A phenylalanine on a helix of the target, a PIN domain-containing protein from a Micrarchaeota archaeon, lies among the nonpolar side chains that the starting minibinder covers. All structures and outcomes here are computed predictions, untested by experiment.

Target sequence: MATKICLDTDVVLDFFKGDMKTVQKIKQYSQADKLCLTSLSYFELLTVIRGSPRWEIVNIVEKMEMLDFDRKAAVRASKIYENAVETHLQLGMRELVIASVCISNKALLLTGKRQPYEGIKGLKFV

Starting binder: GEEEYERIIREYAEAARKALIEEAKKLGVSESSVDINLNEESFVEEALEYAKKEGLSPEGLREYLEELKEEKVEAFREIQEILRKLQ

Backbone model:
């Protein structure tokens, strides 16, 4: 069964900008794994990408598996939030949602910045 | 000054765009794909920051930009291959 690799928003942007390290990583994972993104990252991409290339990017991203913030993810998010409160972990809302969706789908997160996610138990990176 | 460096960088951004259009023709993909891969503002910002960080002369900047252009063409080729497989 193929591993789900969830692309954070910054990784998708770096890919389309032609950042070679990011392109090579995505090439590697696209060969044997399942590329995914969260619906939150999709929202963020829709707000950032403007102008003529937007439609091509949207068409491409829509071919990736979309991971939604559903009821199961919401339950996971509540547990992460409770733990963050107990441990005094500073955790942003976007990171909470992305992490909960990734954990719920057993997806590994590919992100350019791990620090905002540090401390979230059950979240795994590539 | 910085204005001369920016002018040099923008000249090479145009050359990079042309090189990417030629690569798109070779690959049989739309020229609109070039707009996805080349963001002139990002290219200018990255190059200017690097030139300042490294203290590049105008000649050093031109050498760096030629290498960067070659990397952008290679990245474009790889991106198109990845996208083809997703479809």
């Amino acid at each position: 069964m193929a591993t789900k690799i969830c692309l954070d928003t910054d990784v998708v942007l770096d890919f389309f900008k032609g950042d070679m390290k990011t392109v090579q990583k995505i090439k590697q994972y696209s060969q044997a794994d399942k590329l995914c993104l969260t619906s939150l990252s999709y929202f963020e991409l829709l707000t950032v990408i403007r102008g003529s290339p937007r439609w091509e990017i949207v068409n491409i991203v829509e071919k990736m598996e979309m991971l939604d913030f559903d009821r199961k993810a919401a339950v996971r998010a509540s547990k992460i939030y409770e733990n963050a409160v107990e441990t005094h972990l500073q955790l942003g809302m976007r990171e909470l949602v992305i992490a909960s969706v990734c954990i719920s789908n057993k997806a590994l997160l590919l992100t350019g910045k791990r620090q905002p996610y540090e401390g979230i138990k059950g979240l795994k990176f590539v | 000054g910085e204005e001369e460096y920016e002018r040099i960088i923008r000249e090479y951004a145009e050359a990079a765009r042309k090189a990417l259009i030629e690569e798109a023709k070779k690959l049989g993909v739309s020229e609109s794909s070039v707009d996805i891969n080349l963001n002139e503002e990002s290219f200018v910002e990255e190059a200017l920051e690097y030139a300042k960080k490294e203290g590049l002369s105008p000649e050093g900047l031109r050498e760096y930009l030629e290498e960067l252009k070659e990397e952008k063409v290679e990245a474009f080729r790889e991106i198109q291959e990845i996208l083809r497989k997703l479809q």

That phenylalanine is Phe15. The binder's fourth helix lays Ile79, Ile82 and Leu83 against it, while Glu78 forms a salt bridge with target Lys27. From the second helix, Ser32 hydrogen-bonds to target Glu56, and Ile36 rests on target Phe16, Pro53, Glu56 and Ile57. Each variant is compared with the parent, the best design so far.

With S32D/N37H/A75E, predicted binding is greatly reduced. The model cannot place this variant reliably, so only the parent's contacts offer clues. Asp32 would put a negative charge beside target Glu56, and Glu75 would need room where a small alanine meets target Gly18. Either could hurt, as could the change at 37.

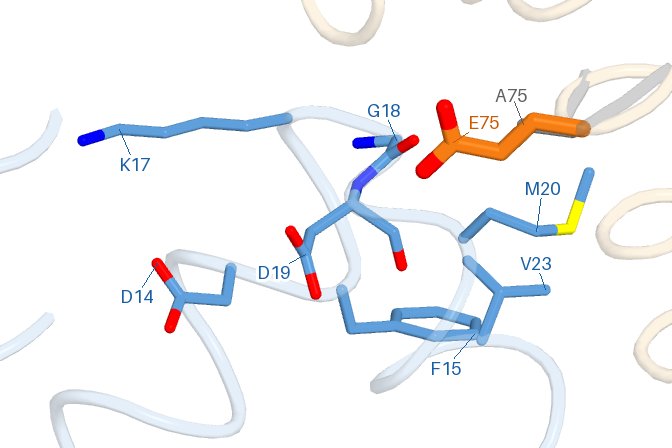
A75E, laid onto the parent's pose near target Gly18 and Met20, with the old side chain gray, the new one orange and target residues blue. Throughout, dashed lines are the polar contacts of just the one model drawn; the text counts only contacts that most of the models share.

E78N is computed to be unfavorable, and its pose is uncertain. The parent's glutamate both lies against target Lys27 and pairs with its charge. Asparagine is shorter and neutral, so losing the salt bridge is a likely cause.

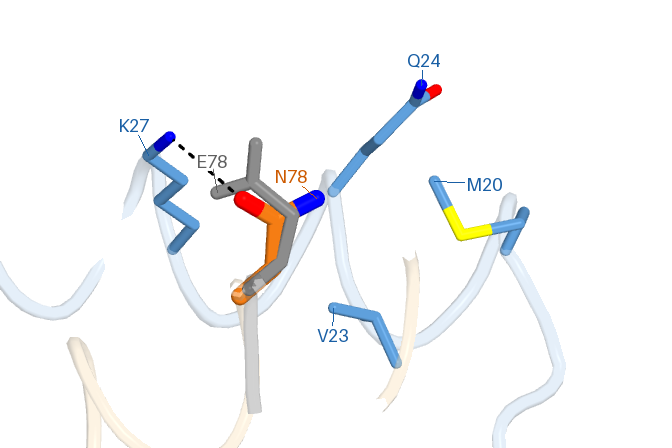
E78N beside target Gln24 and Lys27.

S42N/E78D/I79Q comes out ahead in the prediction and becomes the parent. Asp78 preserves the salt bridge, and position 42 makes no lasting contact. Gln79 still lies against target Phe15 and Val23, but its amide adds a hydrogen bond to the Phe15 backbone, which isoleucine's side chain cannot do. Binder Glu71 replaces Glu74 against target Met20, Leu86 reaches Met64, and Ala75 leaves Gly18. The new hydrogen bond is an attractive explanation, though this variant does not isolate it.

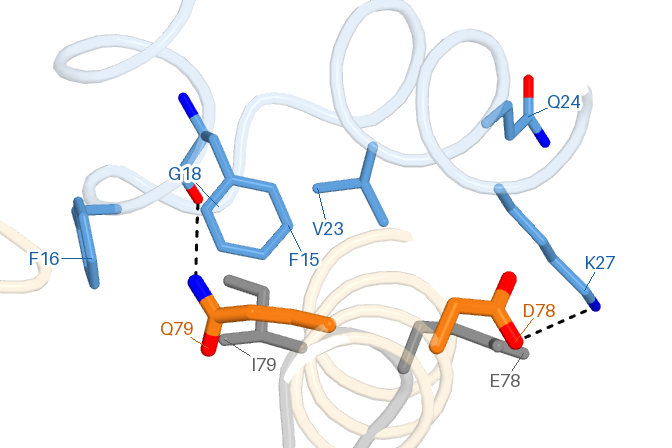
I79Q and E78D with target Phe15, Val23 and Lys27.

N37T leaves predicted binding essentially unchanged, and the parent stays. Threonine grazes target Phe16, Lys17 and Gly18, where asparagine has no persistent contact. Binder Glu74 also meets Met20 and Glu81 pairs with Lys27, a reminder that extra contacts need not bring a gain.

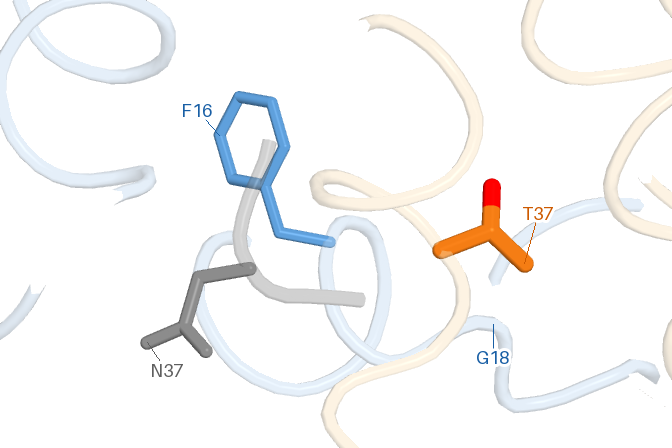
N37T near target Phe16 and Gly18, with the old binder laid onto the new pose.

Predicted binding is improved by L83I, which is carried forward. Both side chains touch target Phe15 and Ile60, so the contacts alone do not explain the gain. Isoleucine branches closer to the backbone and may simply fit this nonpolar patch more snugly.

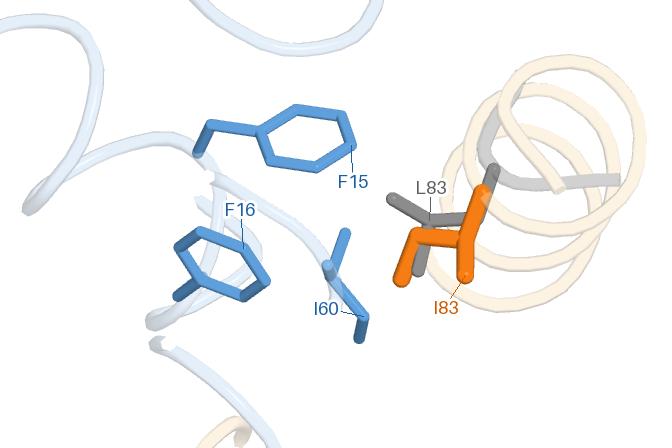
L83I against target Phe15, Phe16 and Ile60.

N37S/Q79I/I83L falls far behind in the prediction. Ser37 remains marginal, and the other edits restore the starting residues. In the parent, Gln79 now hydrogen-bonds to the backbone of both target Phe15 and Phe16; isoleucine keeps only the nonpolar contacts. That loss and the return to the less favored Leu83 probably both contribute.

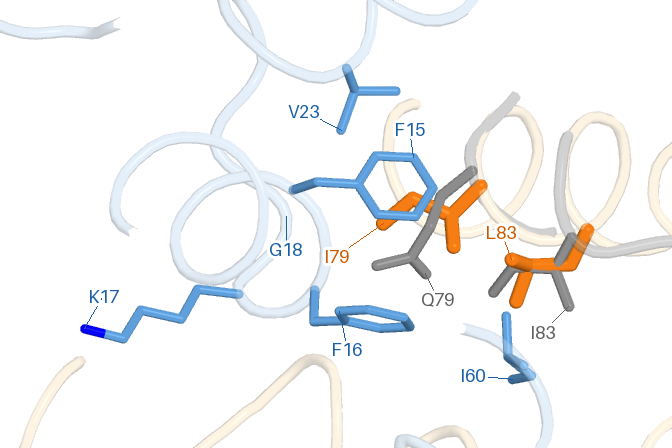
Q79I and I83L near target Phe15, Phe16, Val23 and Ile60.

K72H/Q79N is much less likely to bind, by the model, which finds no dependable placement for it. Lys72 only brushes target Gly18 in this parent, so suspicion falls more on position 79. Asparagine retains the amide but is one carbon shorter, perhaps too short to reach the target backbone.

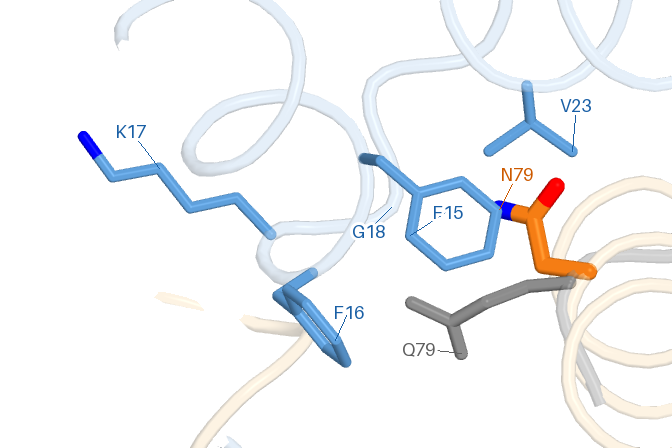
Q79N, laid onto the parent's pose beside target Phe15 and Phe16.

For Q79V/I83V, predicted binding is reduced. Val79 touches target Phe15 and Val23 without the backbone hydrogen bonds, and the smaller Val83 keeps Ile60 but loses Phe15. Binder Ala75 also slips off target Met20. Both polar anchoring and nonpolar coverage appear to suffer.

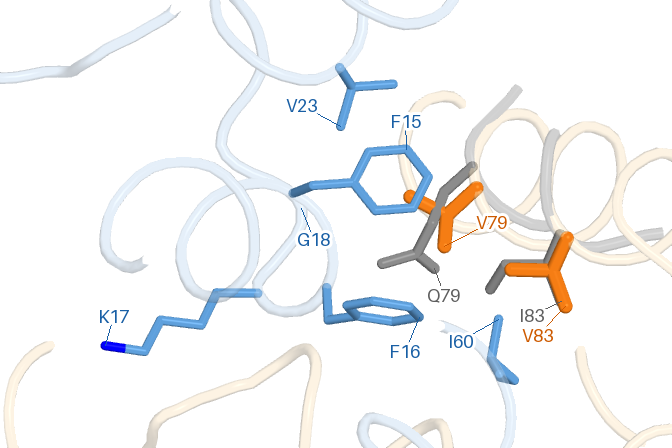
Q79V and I83V near target Phe15, Val23 and Ile60.

I36V/Q79D is computed to be strongly unfavorable and yields no trustworthy pose. Valine shortens the side chain that covers target Phe16, Pro53 and Ile57. Aspartate at 79 cannot donate hydrogen bonds as glutamine does, and it would bring charge into largely nonpolar surroundings. The two effects cannot be separated here.

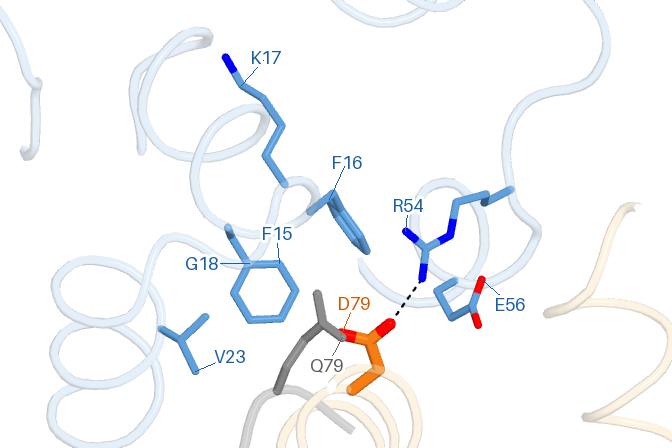
Q79D with target Phe15, Phe16 and Val23.

Q79V alone comes out behind in the prediction. Valine again keeps contact with target Phe15 and Val23, while the backbone hydrogen bonds disappear, as does the contact of binder Ala75 with Met20. This single edit shows that glutamine is preferred, most likely because it combines packing with hydrogen bonding.

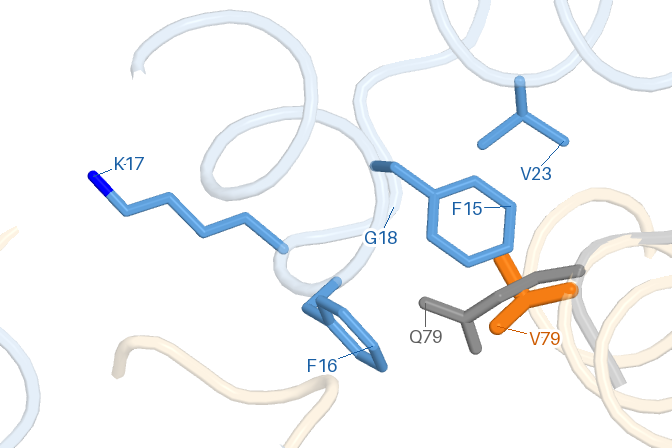
Q79V beside target Phe15, Phe16 and Val23.

I36Q/N37W/L86R sharply reduces predicted binding, leaving the binder's position unresolved. Polar side chains replace Ile36, which sits by target Pro53, and Leu86, which sits on Met64. Meanwhile a bulky tryptophan takes a position that only skims the target. Lost nonpolar contact and crowding are both plausible.

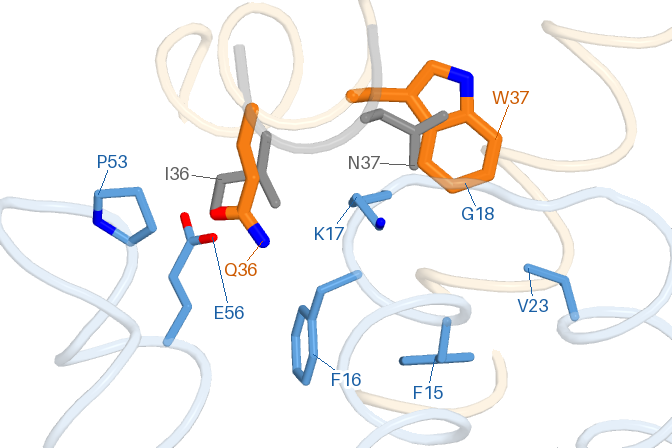
I36Q and N37W near target Phe16, Lys17 and Pro53.

A75T/L86Y is more likely to bind, by the model, and becomes the parent. Threonine extends the contact at 75 from target Met20 to Val23, and the tyrosine spans Lys63 as well as Met64. Binder Ile83 gains target Phe16, and Lys85 hydrogen-bonds to the Ser30 backbone, although Ile36 loses Ile57. The larger side chains seem to fill spare room, but their shares of the gain are unknown.

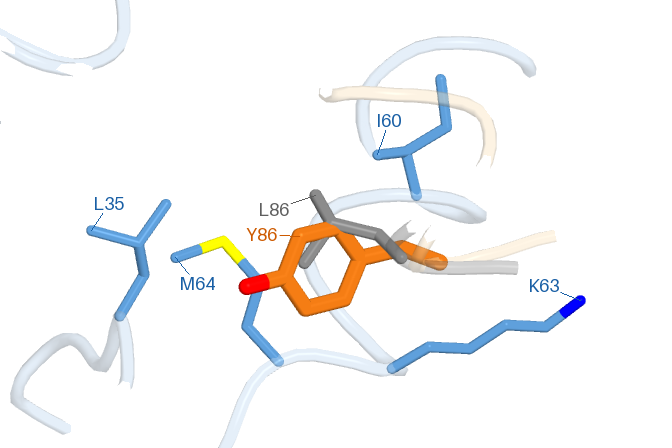
L86Y with target Leu35, Ile60, Lys63 and Met64.

S32T/Q79N/Y86F is computed to be highly unfavorable, with no reliable pose. The edits add a methyl group beside the hydrogen bond to target Glu56, shorten the amide side chain at 79, and remove the tyrosine hydroxyl. Asn79 again accompanies a large loss, consistent with a need for glutamine's reach, though it again has company.

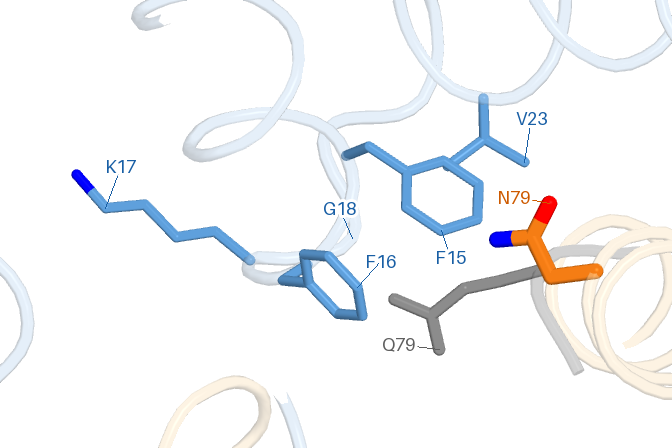
Q79N, laid onto the parent's pose near target Phe15, Phe16 and Val23.

With I82F, predicted binding is reduced. Isoleucine nestles among target Phe15, Ile26, Lys27 and Ser30; phenylalanine reaches Leu35 but gives up Lys27. Binder Tyr86 gains Ile60, while the distant Ser32 loses its hydrogen bond to Glu56. The ring may be large enough to shift the whole binder.

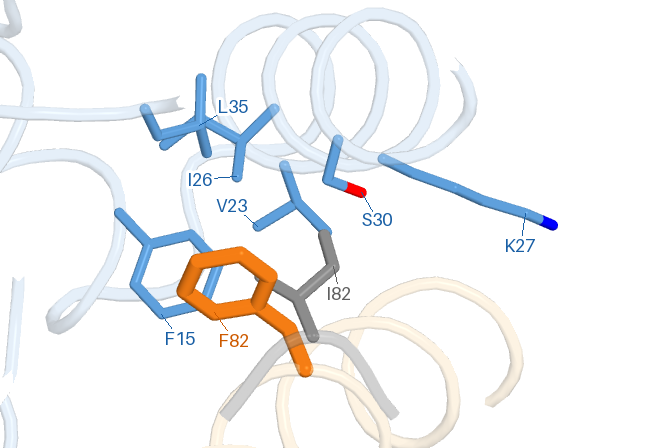
I82F among target Phe15, Ile26, Lys27, Ser30 and Leu35.

A16L/L68Y/E71Q comes out ahead in the prediction and is carried forward. Tyr68 settles on target Met20, which leucine only grazes, and Gln71 keeps its contact there while shedding a charge. Binder Lys72 now lies against Met20 too, and hydrogen-bonds to the backbone of Lys17 and Gly18. Enclosing the flexible, nonpolar methionine probably helps. Leu16 has no lasting target contact, though an effect on the binder's fold is possible.

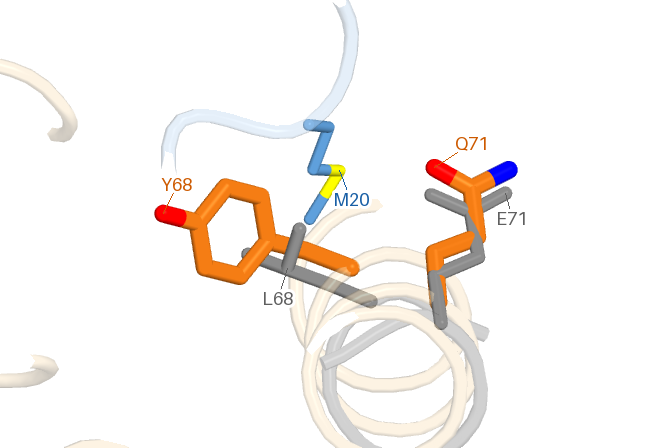
E71Q and L68Y around target Met20.

N37T/E46K/K72Q is less likely to bind, by the model. Gln72 keeps target Met20 and the hydrogen bond to Gly18 but loses the one to Lys17. Position 46 has no steady contact, and N37T is neutral on an earlier parent. The lysine is therefore the likeliest loss, its long chain and ammonium group being well suited to backbone carbonyls.

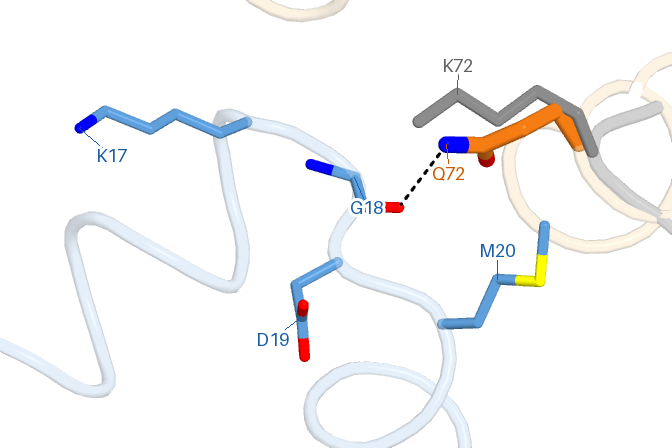
K72Q near target Lys17, Gly18 and Met20.

Predicted binding is about unchanged with I36L/D78E, so the parent is retained. Leu36 adds target Ile57 to the Pro53 contact, Glu78 maintains the salt bridge with Lys27, and binder Ile82 loses Ser30. Both positions seem to tolerate close chemical relatives.

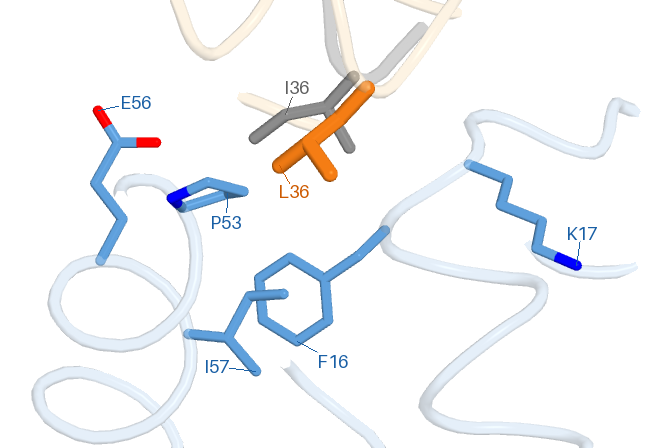
I36L beside target Pro53 and Ile57.

Q79V/I83V/Y86F lands far behind in the prediction. Val79 forfeits the backbone hydrogen bonds, Val83 loses target Phe16, and Phe86 trades Lys63 for Ile60 while keeping Leu35 and Met64. The drop exceeds that of Q79V/I83V on an earlier parent, hinting that the tyrosine matters, though the backgrounds differ.

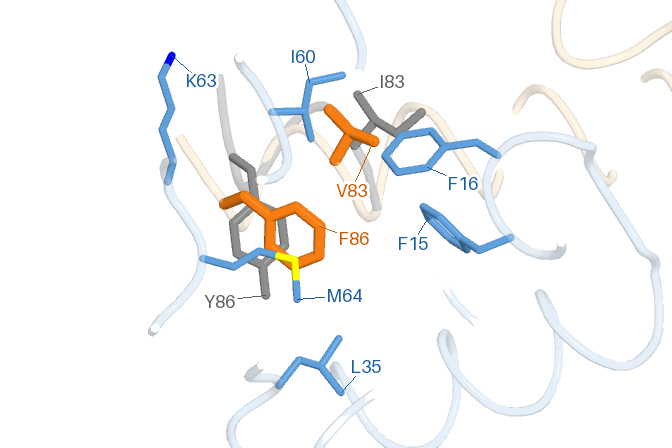
Y86F and I83V near target Phe16, Ile60, Lys63 and Met64.

The best design carries A16L/S42N/L68Y/E71Q/A75T/E78D/I79Q/L83I/L86Y. Its predicted binding is greatly improved over the start, and the model is confident of its interface.

Final binder: GEEEYERIIREYAEALRKALIEEAKKLGVSESSVDINLNEENFVEEALEYAKKEGLSPEGLREYLEEYKEQKVETFRDQQEIIRKYQ

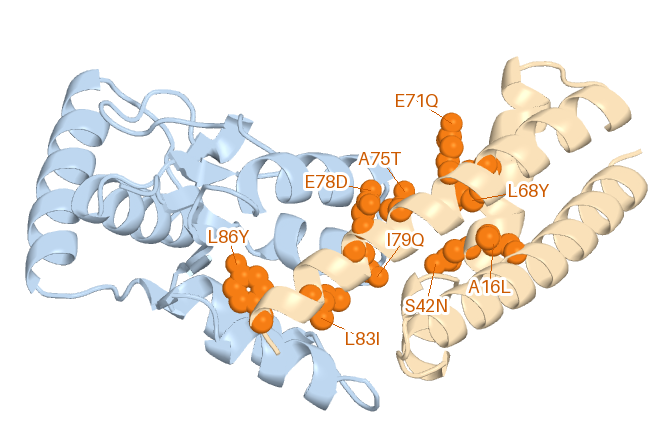
The final complex, with the target pale blue, the binder pale orange and side chains that differ from the start as orange spheres.

The predictions favor a binder whose fourth helix covers the nonpolar surface around target Phe15 while hydrogen-bonding to the nearby backbone. Glutamine at 79 does both, with isoleucines at 82 and 83 completing the patch. An acid at 78, aspartate or glutamate, pairs with target Lys27. The favored design also surrounds target Met20 with Tyr68, Gln71, Lys72 and Thr75, uses Lys72 to bind the Lys17 and Gly18 backbone, and lays Tyr86 across Leu35, Lys63 and Met64, though these residues are only tested in combinations. On the second helix, it keeps serine at 32 for target Glu56 and an aliphatic residue at 36 for Pro53.

The predictions argue against shorter or purely nonpolar side chains at 79, neutral asparagine at 78, phenylalanine at 82 and leucine at 83. More tentatively, they discourage added negative charge at 32 and 75, and polar replacements at 36.